Client: The site mixes exposed aromatic and aliphatic side chains with charged ones and bare backbone. How does a helical minibinder cover the greasy parts while satisfying the polar ones? The target is a DUF3866 family protein from Promicromonosporaceae.

Target: MITWRTATVVSHAKAWTGAQELNVKLHTPLPGRPDDPHATVRALAYTQLVGTPHPGDHVLLNVSALARGLGTGGYALVVGLGQDSVAGP

Starting binder: SKEKKLKILLKQIIDDIKHYEKSMSKEDRKEAKEFFKKQKDAAKELQKGFDIKLAKKAINTSEELMEKAKSKDVKDAAAMIFQSFELVILIALQ

Consultant: We can compare each mutant with the template, the best design so far. All structures and binding effects here are computed, and only experiments could confirm them.

Client: Take L9A, E63Q, E86Q and L87S. Binder L9 touches target Y46 and L49, E63 pairs with R68, E86 hydrogen-bonds to N62, and L87 touches L77 and V86.

Consultant: The mutant ranks worse. Q86 keeps the hydrogen bond, but Q63 loses the salt bridge, and A9 and S87 hardly reach the target. Lost hydrophobic cover probably contributes.

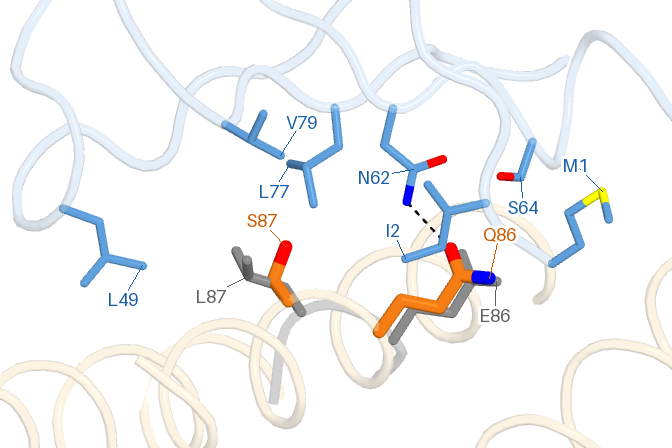
E86Q and L87S near target N62 and L77, with old side chains gray, new ones orange and target residues blue. Here and below, any dashes link polar atoms that lie close in one sampled model; the discussion ignores those that don't recur across predictions.

Client: What about Q12W, D16F, S84F and E86S? The originals hydrogen-bond to the target's T17 backbone, W16 and Y46, Y46 again, and N62, respectively.

Consultant: It is a far poorer predicted binder, with no reliable placement. Three new aromatics may crowd the surface around target Y46 while removing its polar partners.

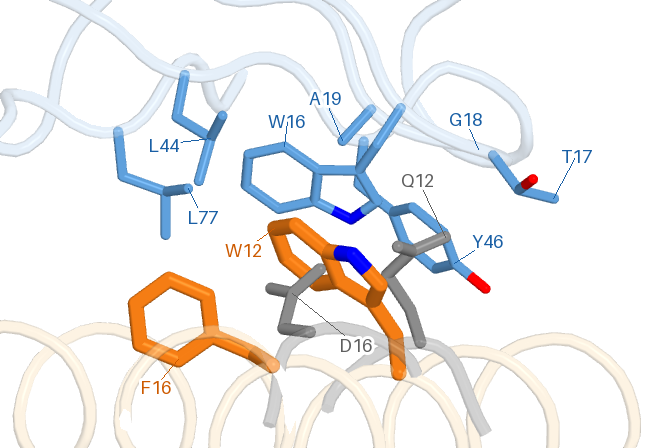
Q12W and D16F beside target W16, T17 and Y46.

Client: And K5R? Binder K5 lies against target L49 and V86, bonding to the latter's backbone.

Consultant: Predicted affinity is essentially unchanged, so lysine stays. Arginine, similarly long and positive, keeps the L49 contact and the backbone bond.

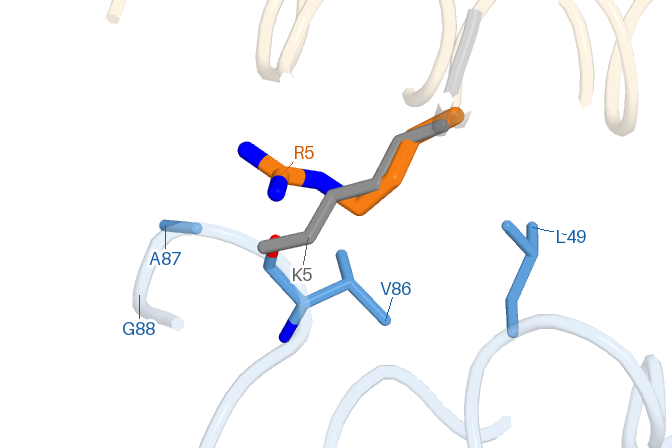
K5R near target L49 and V86.

Client: M80I? The methionine rests on target L44, Y75 and L77.

Consultant: This ranks better and becomes the template. I80 keeps L44 and Y75, and binder F82 gains target A65, yet the L77 contact and binder E67's salt bridge disappear. The contacts don't readily explain the gain.

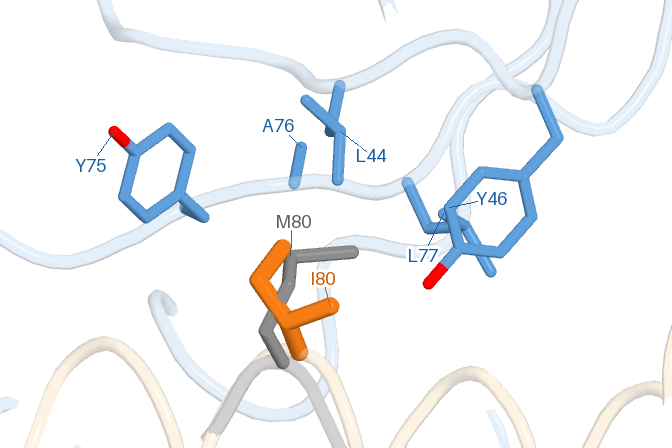
M80I among target L44, Y75 and L77.

Client: Suppose we add K5H, Y20K, E63A and E67L. Beyond K5's contacts, binder Y20 touches target W16, E63 pairs with R68, and E67 touches L70.

Consultant: Predicted affinity falls. H5 loses the backbone bond, K20 only grazes W16, and neither A63 nor L67 can offer target R68 a countercharge. Any of these could matter.

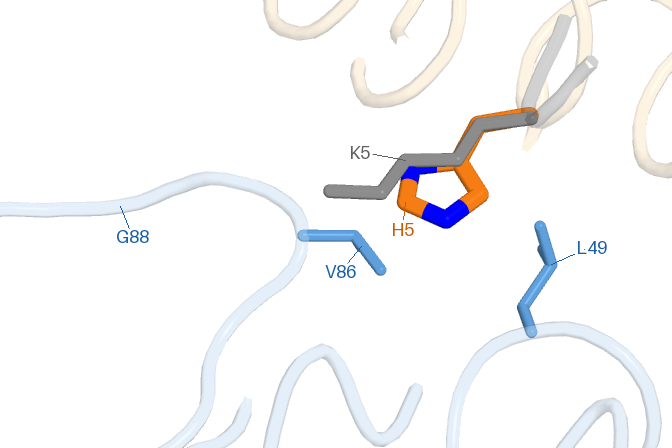
K5H near target L49 and V86.

Client: How about K5W, L9Y, M66A and D76H? Binder K5 and L9 share target L49, M66 touches A65 and R68, and D76 binds R42 and the G74 backbone.

Consultant: That mutant is far inferior by the score. Both new aromatics reach L49, but A66 makes little contact, and H76 trades the salt bridge and backbone bond for a hydrogen bond to Y75, plausibly a poor exchange.

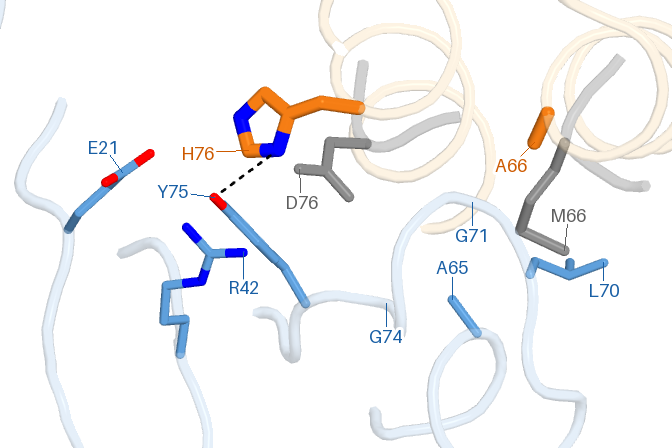
D76H and M66A with target R42, A65, G74 and Y75.

Client: Q83Y, E86K and Q94M? Binder Q83 bonds to the backbone of target S64, A65 and Y75, E86 to N62, and Q94 to the G88 backbone.

Consultant: We expect a much weaker binder. Y83 touches only A65, while K86 and M94 find no lasting partner. The tyrosine may be too bulky for this recess.

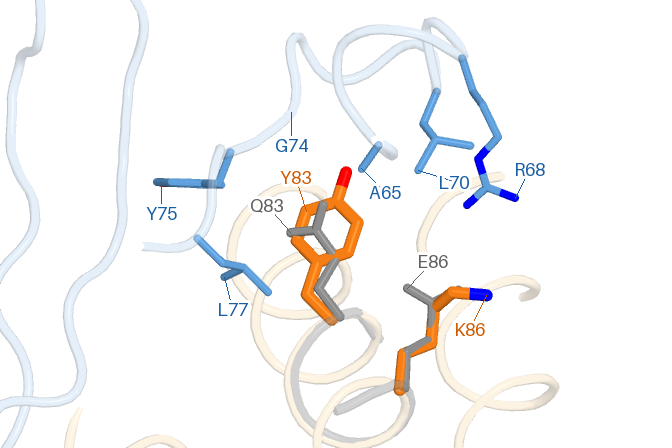
Q83Y and E86K near target A65 and Y75, with the old binder overlaid on the new pose.

Client: What does D15N do? Binder D15 has no stable target contact.

Consultant: The ranking barely moves, and aspartate stays. N15 also sits clear of the target, so the charge here seems unimportant.

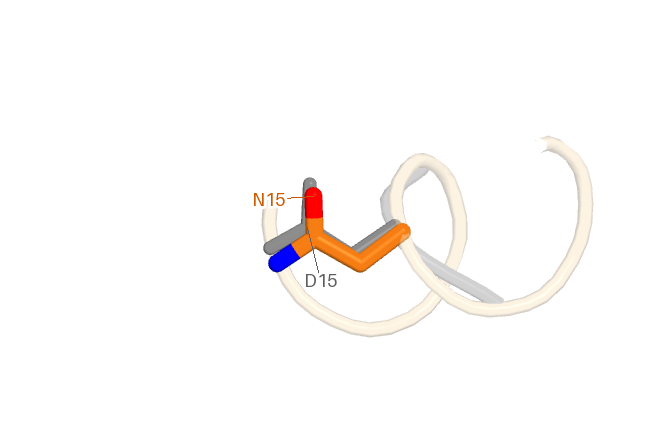
D15N, with no target residue near enough to draw.

Client: Consider K5L, M66F and Q83I. Binder K5 and Q83 both bond to target backbone, and M66 touches A65 and R68.

Consultant: It is a poorer predicted binder. L5 and I83 cannot make those bonds, although I83 still touches target N62, A65 and L77. F66 leaves A65 for G69. No single cause stands out.

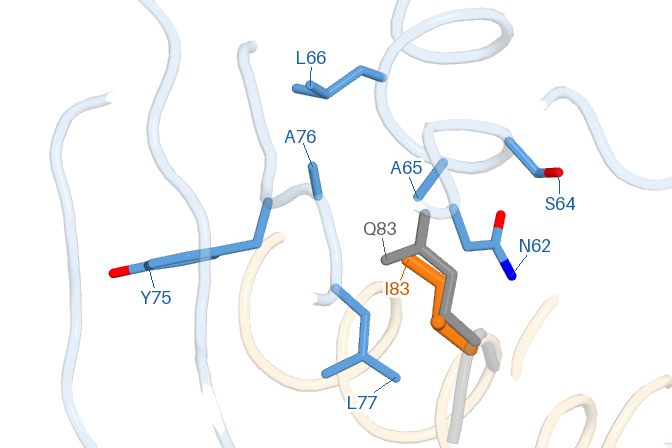
Q83I among target N62, A65 and L77.

Client: E63K, E67Q and Q94Y? Binder E63 pairs with target R68, E67 touches L70, and Q94 meets A87 and G88.

Consultant: The set ranks worse. K63 puts a positive charge beside R68, probably replacing attraction with repulsion. Q67 keeps L70, while Y94 loses the backbone bond to G88.

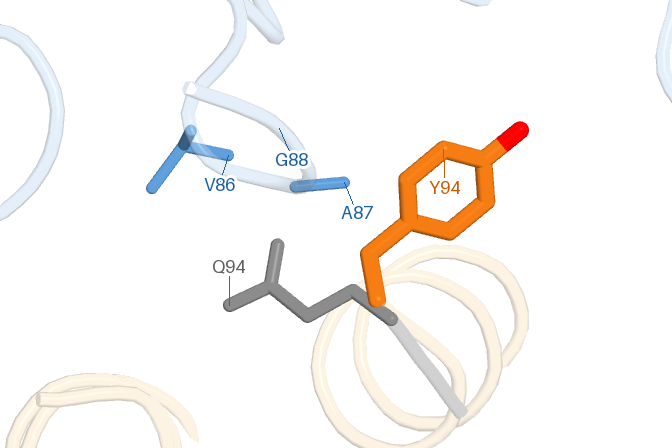
Q94Y beside target A87 and G88.

Client: And D76F, Q83L, E86W and L87K? The first three replace polar links to target R42, backbone and N62. Binder L87 covers L77, V79 and V86.

Consultant: Predicted affinity falls sharply, and the complex has no dependable pose. Losing those links while putting a charge on a hydrophobic patch could explain it, but the effects cannot be separated.

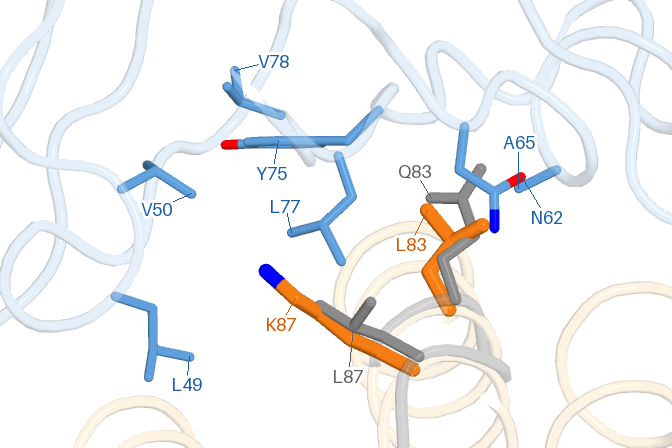
Q83L and L87K near target N62, A65 and L77.

Client: Take K5S, E63D, F82K and I91L. Binder K5 holds target L49 and V86, E63 pairs with R68, F82 touches S64 and A65, and I91 brushes V86.

Consultant: This is far inferior by the score. D63 preserves the salt bridge, but S5 scarcely reaches L49 and L91 has no steady partner. K82 sits close to target R68, a likely source of repulsion.

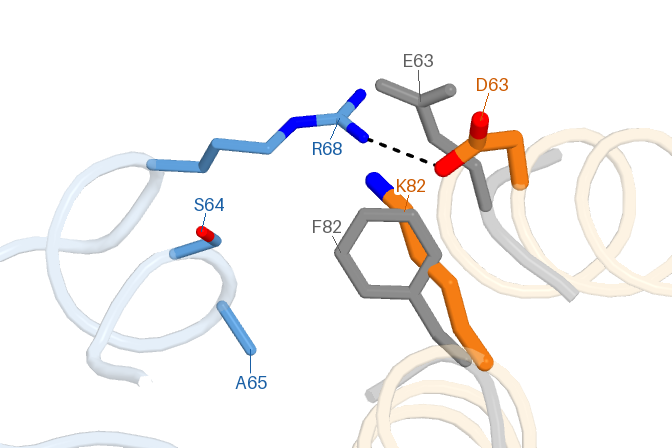
F82K and E63D with target S64, A65 and R68.

Client: What of E63D, Q83L and L93Q? Binder E63 pairs with target R68, Q83 has its backbone bonds, and L93 has no regular contact.

Consultant: Predicted affinity rises, and all three enter the template. D63 keeps the bridge, and Q93 remains unengaged. L83 fits against target N62, A65, A76 and L77, so nonpolar packing may repay the lost hydrogen bonds. Both E63D and Q83L appeared in poorer mutants, which shows how much accompanying mutations matter.

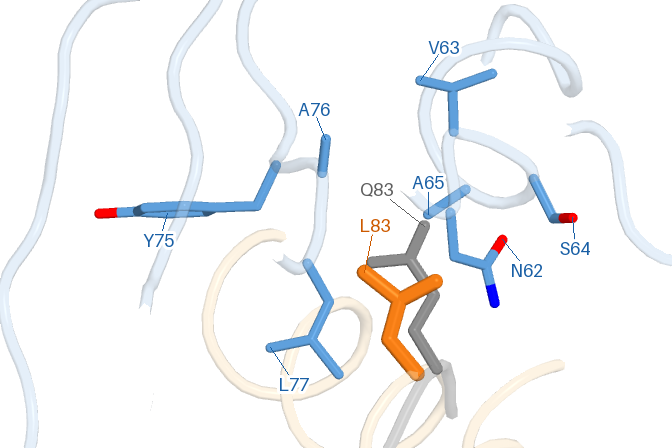
Q83L among target N62, A65, A76 and L77.

Client: Q12S, S62A, I80K and E86Q? Binder Q12 meets target T17, G18 and Y46, S62 has no steady partner, I80 touches L44 and Y75, and E86 bonds to N62.

Consultant: The mutant is a better predicted binder, so all four carry forward. K80 keeps both contacts and adds a salt bridge to target E21. S12 retains only Y46, A62 stays unengaged, and Q86 keeps N62 while touching I2. Lysine's greasy stem and charged tip may explain the gain, though its effect isn't isolated.

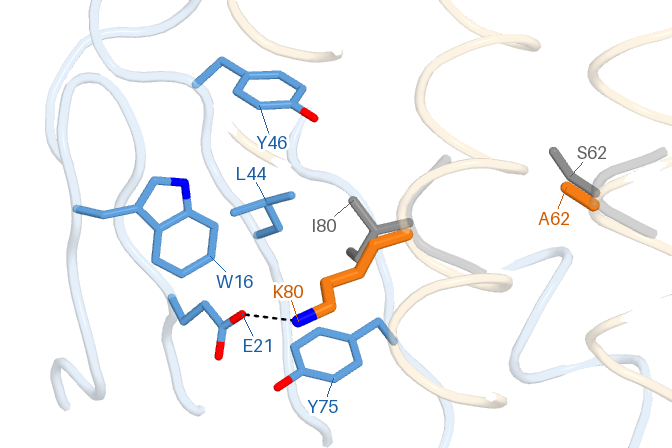
I80K and S62A, shown with target E21, L44 and Y75.

Client: K72E? Binder K72 sits near the equally positive target R42.

Consultant: The two rank about level, so lysine remains. E72 only skims target R42 and T72 and forms no salt bridge, suggesting a peripheral position.

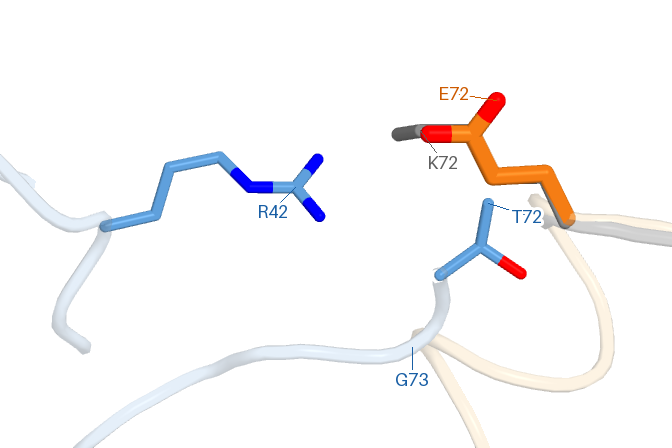
K72E near target R42 and T72.

Client: And E67V, D76E, K80S and L87E? Binder E67, D76 and K80 pair with target R68, R42 and E21, while L87 covers L77 and V86.

Consultant: It is expected to be a weaker binder. V67 and S80 lose their bridges, and E76 keeps R42 but drops the G74 backbone bond. E87 lays a charge against target L77, which is probably costly.

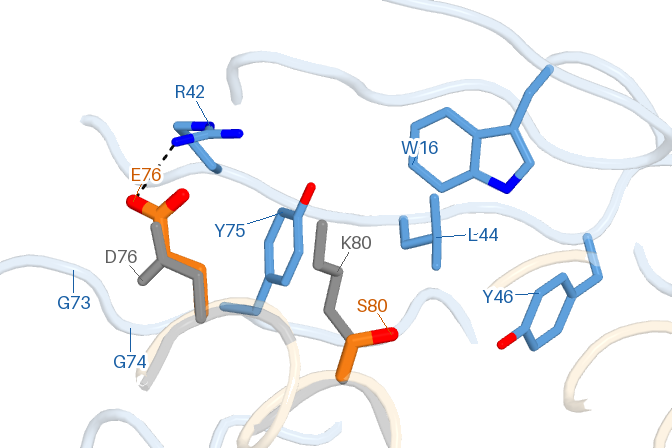
D76E and K80S with target R42, L44, G74 and Y75.

Client: Which design comes out best overall?

Consultant: The one carrying Q12S, S62A, E63D, M80K, Q83L, E86Q and L93Q. It ranks far better than the start, with a confidently predicted interface.

Final binder: SKEKKLKILLKSIIDDIKHYEKSMSKEDRKEAKEFFKKQKDAAKELQKGFDIKLAKKAINTADELMEKAKSKDVKDAAAKIFLSFQLVILIAQQ

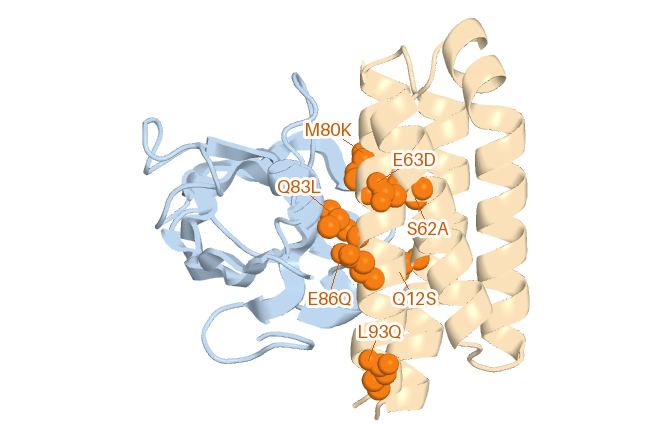
The final complex, with the target pale blue, the binder pale orange and side chains that differ from the start as orange spheres.

Client: So what does this target want?

Consultant: The predictions favor nonpolar packing bordered by matched charges, though most evidence comes from grouped mutations. The binder's fourth helix carries much of the interface: leucines at 83 and 87 cover target L77, D76 pairs with R42, K80 reaches across L44 and Y75 to E21, and Q86 bonds to N62.

On the binder's first helix, they favor lysine or arginine at 5 and leucine at 9 against target L49, with Y20 on W16. Binder D16 and S84 supply hydrogen bonds to target Y46. On the third helix, acids at 63 and 67 face target R68, with M66 packed alongside.

They disfavor positive charges at binder 63 or 82, small polar or charged residues at 87, tyrosine at 83, and several bulky aromatics replacing the polar partners of target Y46.